The target is a FERM domain-containing protein, possibly just one domain of it.

Target sequence: MDFYQFFGKYIRVTFIDGEVMEGFCNTYNTKYDTEDELYDELTIENAKYAYFGFDESEVSKIEEIEKFDW

Starting nanobody, numbered sequentially rather than by an antibody scheme: QVQLVESGGGLVQAGGTLKLSCAASGSIDYIERMAWYRQAPGKQRELVASIFSTGYPNYADSVKGRFTISKDNAENTLYLRMNSLKPEDTAVYYCKAAIIIRGVRQKYWGQGTQVTVSS

Folding the sequences together gives this model.
């Protein structure tokens, strides 16, 4: 999965435990800039979280969605 | 301050069992995910197992059926029970936690515990 394509987009993320989250993707870090150098990372902001970082190891699916306000 | 402290590493013969612990302490609202990573000398760090707050576990293929990840929510402690250990399991094992503090999910790492499996 190419994480970079979601940077600057409104997205719906399904994690490998089945939990789903929606928000605005406001940060992208390539794996070469991460501590473990294994996984690309994205960050979502939404009504519940000001900053929710996650990496490729946690995700089963990401979908681009229409802009929404929260 | 959040701290993660691993323990339970050591020297064990092939076929043996070890149980690693990782205790989380500090000002913690919520631990959303915990994981074990390992790094052998000269190799890249790898994900061994993880467990979400929902209790959903995930394992690397190389350890499935031999290792069991679990947690104690009351103690904020993560465990890894390692059975049927092989020399290839020799590594420093690191605890990682994704912890939520006031609406921010951040990642924290322990300092590691050495596991050495002799043939």
């Amino acid at each position: 999965m190419d994480f970079y394509q979601f940077f600057g987009k409104y997205i719906r993320v399904t994690f490998i435990d089945g939990e789903v989250m929606e928000g605005f993707c406001n940060t992208y870090n390539t794996k070469y800039d991460t501590e473990d150098e294994l996984y690309d990372e994205l960050t979502i902001e939404n009504a519940k979280y000001a900053y929710f970082g996650f990496d490729e190891s946690e995700v089963s699916k990401i979908e681009e969605i229409e802009k929404f306000d929260w | 301050q959040v701290q993660l402290v691993e323990s339970g590493g050591g020297l064990v013969q092939a076929g043996g069992t070890l149980k690693l612990s990782c205790a989380a302490s500090g000002s913690i609202d919520y631990i959303e995910r915990m994981a074990w990573y390992r790094q052998a000398p000269g190799k890249q760090r790898e994900l061994v197992a993880s467990i979400f707050s929902t209790g959903y576990p995930n394992y690397a293929d190389s350890v499935k059926g031999r290792f069991t990840i679990s947690k104690d929510n009351a103690e904020n402690t993560l465990y890894l029970r390692m059975n049927s250990l092989k020399p290839e399991d020799t590594a420093v094992y690191y605890c990682k936690a994704a912890i939520i503090i006031r609406g921010v999910r951040q990642k924290y790492w322990g300092q590691g515990t050495q596991v050495t499996v002799s043939s």

Every structure and outcome here was computed, and none was measured in an assay.

## Mutant 1: F52M/V104T/R105P

The binder's Phe52, in CDR2, lay against target Ile16, Asp17 and Glu58. In CDR3, Val104 touched target Tyr51, while Arg105 hydrogen-bonded to the backbone of the target's Tyr51–Gly53 strand and formed a salt bridge with its Glu58. In short, the prediction for F52M/V104T/R105P was far worse. No reliable pose emerged. Proline lacks the amide hydrogen used in strand pairing, but the other mutations may share the blame.

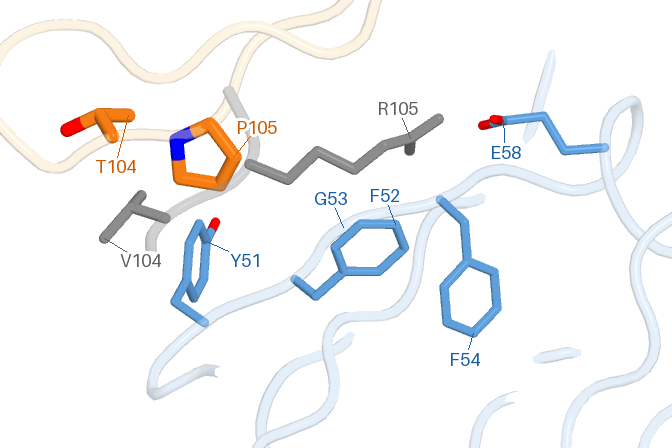
R105P and V104T beside target Tyr51, Phe52, Gly53 and Glu58, with old side chains gray, new ones orange and target residues blue. In every panel, a dashed line is a polar contact in that particular model; some don't hold up in repeat predictions, and the text doesn't count them.

## Mutant 2: R33F

Arg33, in CDR1, hydrogen-bonded to target Ser57 and paired with the charge of target Glu58. Against the running best, the predicted outcome for R33F was a loss. The ring still touched Glu58, but the polar bonds were gone, which probably accounted for the cost.

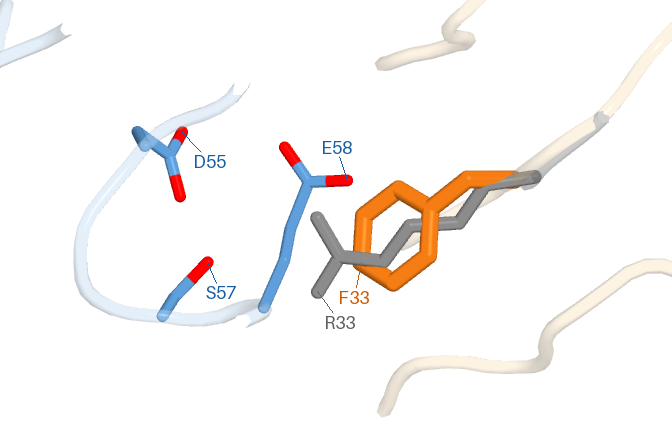
R33F beside target Asp55, Ser57 and Glu58.

## Mutant 3: F52Y

This mutation added a hydroxyl to the binder's ring that met target Ile16, Asp17 and Glu58. With F52Y in place, the nanobody was predicted to bind far more loosely. Its placement became uncertain, so I can only suspect that the site had no room for the hydroxyl.

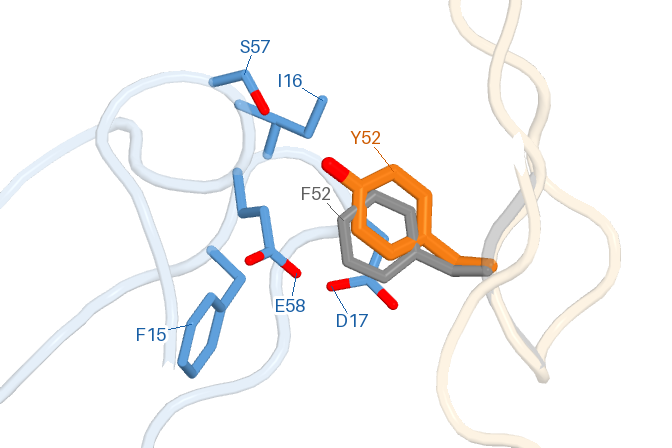
F52Y laid onto the earlier pose, near target Ile16, Asp17 and Glu58.

## Mutant 4: Y56Q/V104R/R105S

Tyr56, in CDR2, covered target Ile16 and Asp17, while the binder's Val104 and Arg105 ran along the target strand at Tyr51. I would sum up the prediction for this trio as much worse. There was no dependable complex to inspect. Losing the aromatic packing or the salt bridge from position 105 could each have contributed.

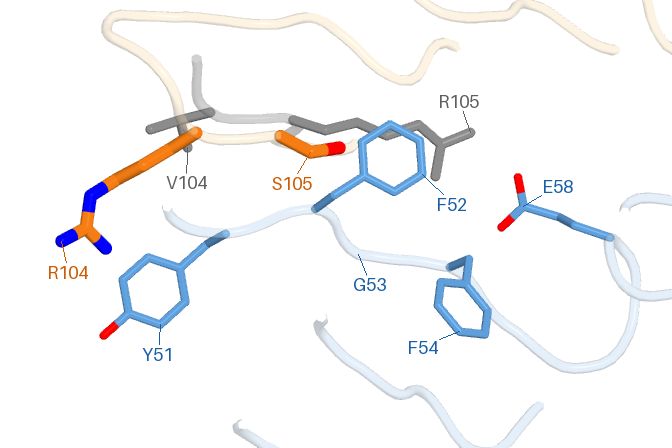
R105S and V104R beside target Tyr51, Phe52, Gly53 and Glu58.

## Mutant 5: I100L

Ile100, in CDR3, rested on target Tyr49 and Phe52. The computed outcome for I100L, relative to the running best, was a large loss. No convincing pose remained. Leucine moves the branch one carbon outward, so branching next to the backbone may matter for the loop's shape or fit.

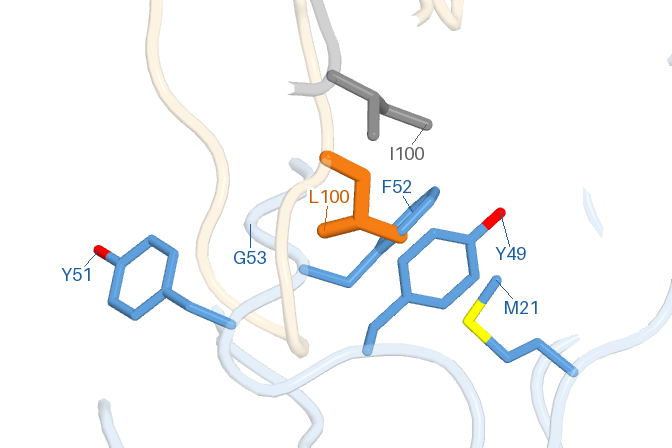
I100L superposed on the earlier pose, near target Tyr49 and Phe52.

## Mutant 6: F52I

An aliphatic side chain replaced the binder's ring against target Ile16, Asp17 and Glu58. Once it carried F52I, the nanobody was expected to hold the target far more weakly. The pose was again unresolved. Taken with tyrosine, this suggested a site suited to a flat, unsubstituted ring.

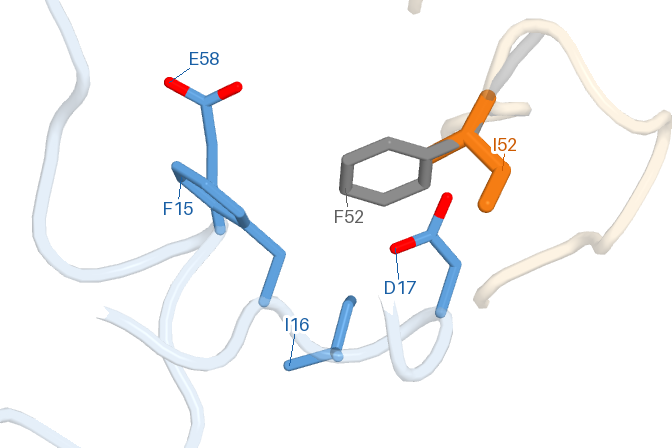
F52I laid onto the earlier pose, near target Phe15, Ile16, Asp17 and Glu58.

## Mutant 7: R33F/I100V/G103D

The binder's Arg33 had engaged target Ser57 and Glu58, its Ile100 touched target Tyr49 and Phe52, and its Gly103 paired with the backbone of target Ala50 and Tyr51. In a word, the prediction was better, and this mutant became the running best.

Phe33 lay on target Glu58, and Val100 kept hold of target Tyr49. Asp103 preserved the backbone bonds and added packing against target Tyr49 and Ala50, while the binder's Arg105 gained backbone pairing with target Gly53. Since R33F alone had hurt, the benefit probably involved the CDR3 mutations, perhaps through a better seated strand.

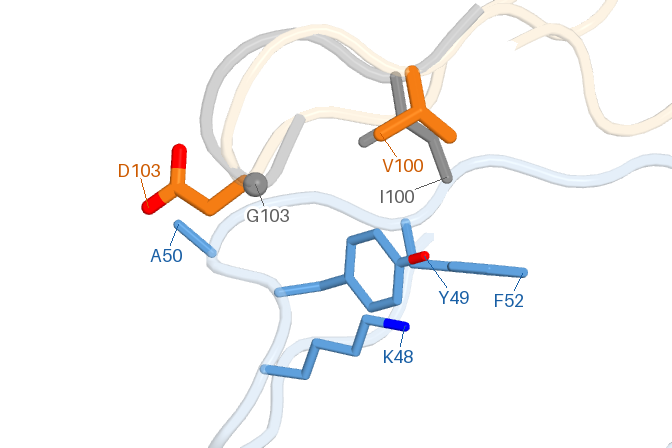
G103D and I100V beside target Lys48, Tyr49, Ala50 and Phe52.

## Mutant 8: D103M

The binder's new Asp103 sat against the target loop at Tyr49 and Ala50. Compared with the running best, D103M came out as a predicted loss. Methionine kept the backbone bonds but no longer packed against Ala50. A short acidic side chain may suit this loop, perhaps because target Lys48 is nearby, although no salt bridge to it appeared.

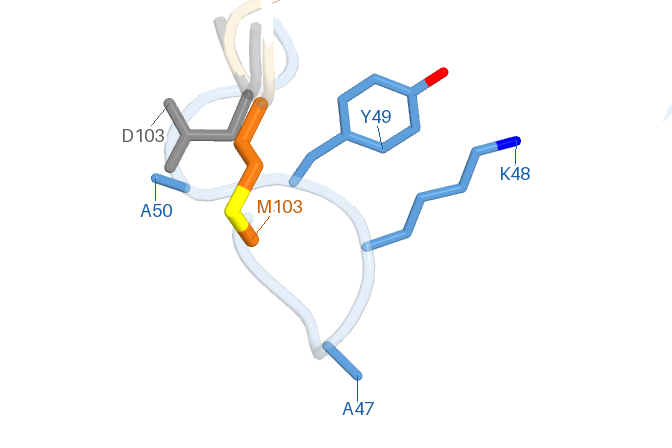
D103M beside target Lys48, Tyr49 and Ala50.

## Mutant 9: Y30S/D103I/R105L

Tyr30, in CDR1, hydrogen-bonded to target Tyr49, which the binder's Asp103 also touched, and Arg105 reached across to target Glu58. With Y30S/D103I/R105L, the nanobody was modelled as binding more loosely. Ser30 made no lasting contact, Ile103 lost the backbone bond to target Tyr51, and Leu105 gave up the salt bridge and the hydrogen bonding to target Gly53. Any of these could have mattered.

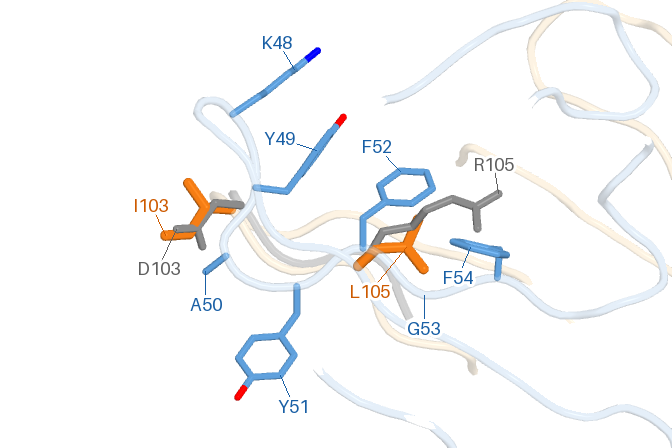
R105L and D103I along target Lys48 through Phe54.

## Mutant 10: E32D

Glu32, in CDR1, only grazed the target's Phe52. If I had to give the prediction for E32D one word, it would be better, and the mutation was carried forward. Aspartate made equally little contact, but salt bridges appeared from binder Lys96 to target Glu37 and from binder Lys107 to target Asp55 and Glu58. The effect was probably indirect, with the shorter side chain perhaps keeping its charge farther from an acidic surface.

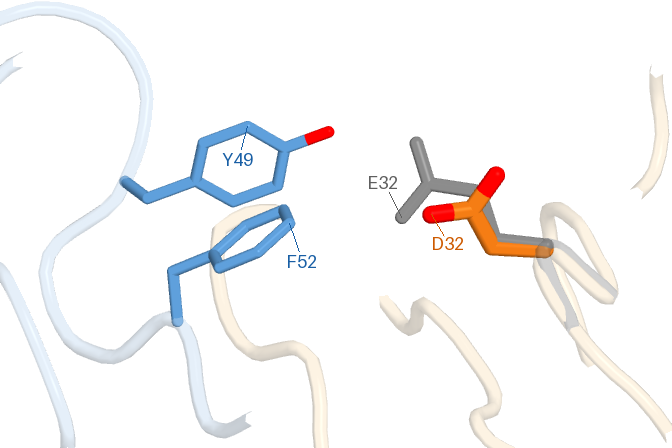
E32D beside target Tyr49 and Phe52.

## Mutant 11: F33R/T54S/D103G

The binder's Phe33, on target Glu58, and Asp103, on target Tyr49, reverted to their starting residues. Serine replaced CDR2 Thr54, which hydrogen-bonded to target Asp17 and touched target Glu19. The computed result against the running best was a loss. Arg33 recovered its polar bonds and added a salt bridge to target Asp55, but the packing on Glu19 and Tyr49 disappeared, which may have outweighed that.

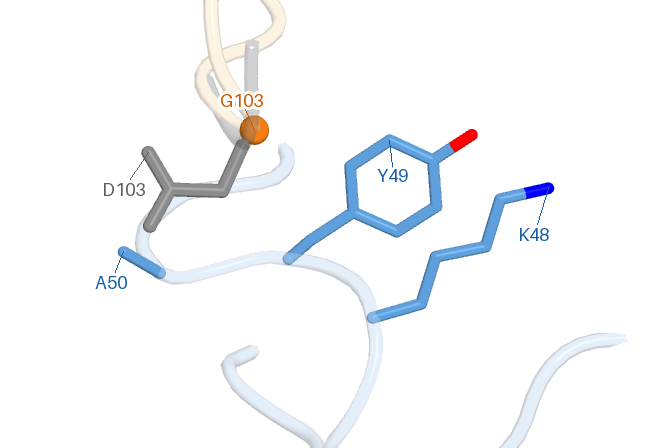
The D103G mutation of this mutant beside target Lys48, Tyr49 and Ala50.

## Mutant 12: D103G

Here the binder's Asp103, resting on target Tyr49, reverted alone. With glycine back, the nanobody was predicted to bind less tightly. The backbone bonds to target Ala50 and Tyr51 survived, so the aspartate side chain itself seemed useful, whether for its packing, its charge or its restraint of the loop.

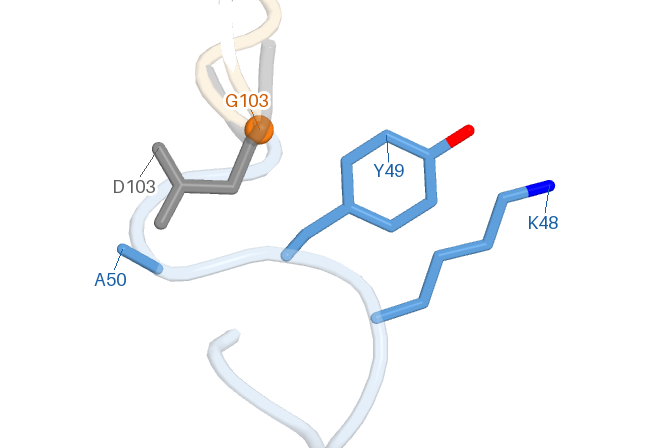
D103G beside target Lys48, Tyr49 and Ala50.

## Mutant 13: R105V

The binder's Arg105 paired with the target strand, lay across its Phe52 and formed a salt bridge with its Glu58. Put briefly, R105V was predicted to be far worse. Valine kept the strand pairing and touched target Tyr49 and Phe52. That pointed to the missing guanidinium, with its salt bridge and its hydrogen bond to target Gly53, as the likely cause.

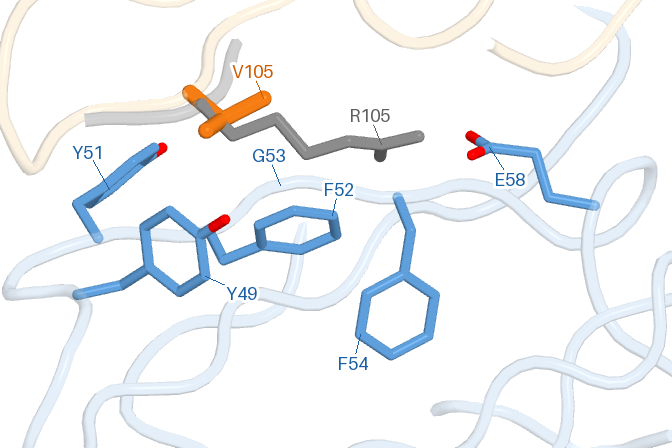
R105V beside target Tyr49, Phe52, Gly53 and Glu58.

## Mutant 14: D32F

The binder's Asp32 scarcely reached target Phe52. Set against the running best, D32F was a large predicted loss. The ring did pack against target Tyr49 and Phe52, but the salt bridges from binder Lys96 to target Glu37 and from binder Lys107 to target Asp55 broke. Bulk here may have shifted the rest of the interface.

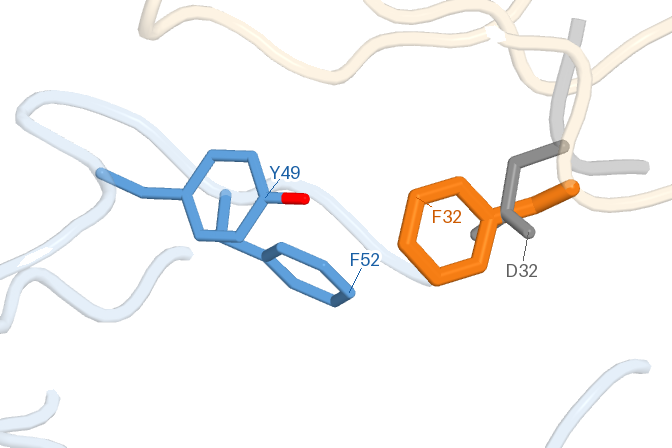
D32F beside target Tyr49 and Phe52.

## Mutant 15: Y56R

The binder's Tyr56 leaned on target Ile16 and Asp17. Once Y56R was introduced, the expected binding was weaker. Arginine found no stable partner despite the nearby acid, and the binder's Phe33 and Phe52 came away from target Glu58. The tyrosine ring probably helped to seat CDR2.

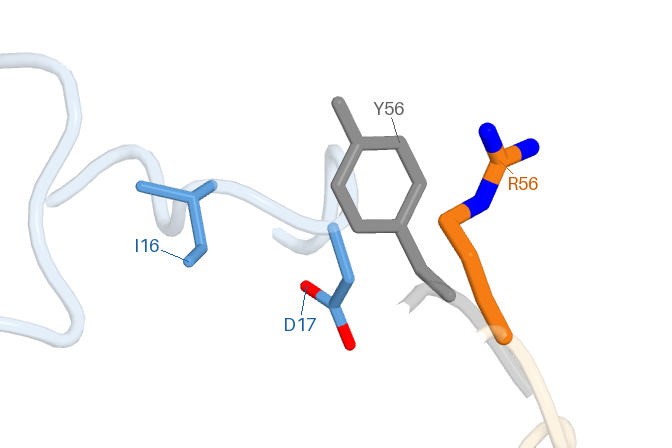
Y56R beside target Ile16 and Asp17.

## Mutant 16: T54Y

The binder's Thr54 hydrogen-bonded to target Asp17 and lay against target Glu19. My word for the predicted effect of T54Y would be neutral, and the running best kept threonine. Tyrosine held neither contact, but new ones elsewhere may have compensated, including hydrogen bonds from framework Tyr37 to target Tyr39 and from binder Lys96 to target Ser57.

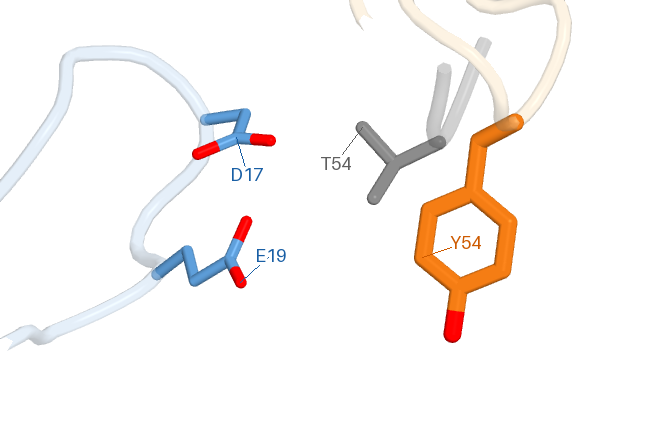
T54Y beside target Asp17 and Glu19.

## Mutant 17: N58T

Asn58, in CDR2, had no persistent target contact in the running best. The predicted outcome for N58T was a gain, and the mutation was kept. Threonine just brushed target Ile16, framework Trp109 gained packing on target Asp36, and the binder's lysine salt bridges rearranged. These contacts did not clearly explain the improvement.

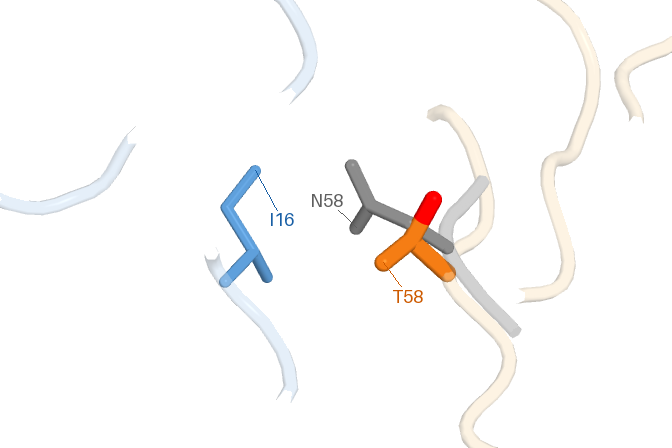
N58T beside target Ile16.

## Mutant 18: V100G

The binder's Val100 sat against target Tyr49. With V100G, the nanobody was predicted to bind more loosely. Glycine lost that contact, and although binder Tyr30 and Arg105 now touched Tyr49, they apparently could not replace a branched residue that both packed there and stiffened the loop.

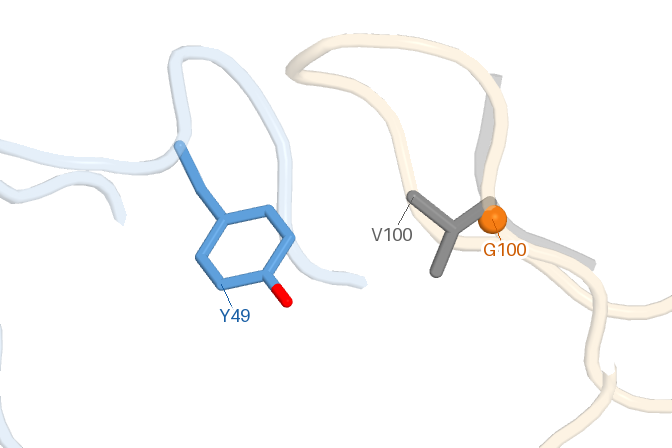
V100G beside target Tyr49.

## The final design

The overall best was mutant 17, carrying E32D/R33F/N58T/I100V/G103D. It was predicted to be far better than the start, with a confidently modelled interface.

Final sequence: QVQLVESGGGLVQAGGTLKLSCAASGSIDYIDFMAWYRQAPGKQRELVASIFSTGYPTYADSVKGRFTISKDNAENTLYLRMNSLKPEDTAVYYCKAAIVIRDVRQKYWGQGTQVTVSS

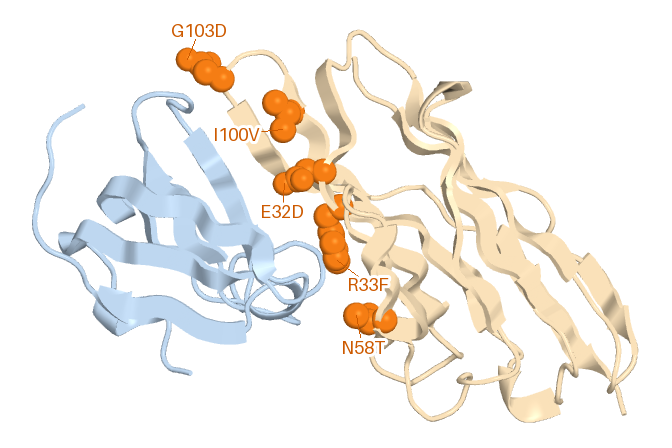
The whole final complex, with the target pale blue, the binder pale orange and the side chains that differ from the start as orange spheres.

## What this target wants from a binder

The predictions favored a CDR3 whose backbone pairs with target Ala50, Tyr51 and Gly53. Along it, they preferred arginine at 105 to reach target Glu58, aspartate at 103 against the target loop, and a β-branched residue at 100 on target Tyr49.

In CDR2, they favored phenylalanine at 52 and tyrosine at 56 over target Ile16 and Asp17, with threonine at 58 and some latitude at 54. In CDR1, the short aspartate did best at 32. The binder's Phe33 was carried along with other mutations, and arginine did better in the only direct comparison. Binder Lys96 and Lys107 met the target's acids, and framework Tyr37, Gln44 and Trp109 covered its Glu35–Tyr39 loop, though none of these was mutated.

The predictions argued against bulk at binder position 32, even conservative replacements at 52, arginine at 56, leucine at 100, methionine at 103, glycine at 100 or 103, and giving up the charge at 105.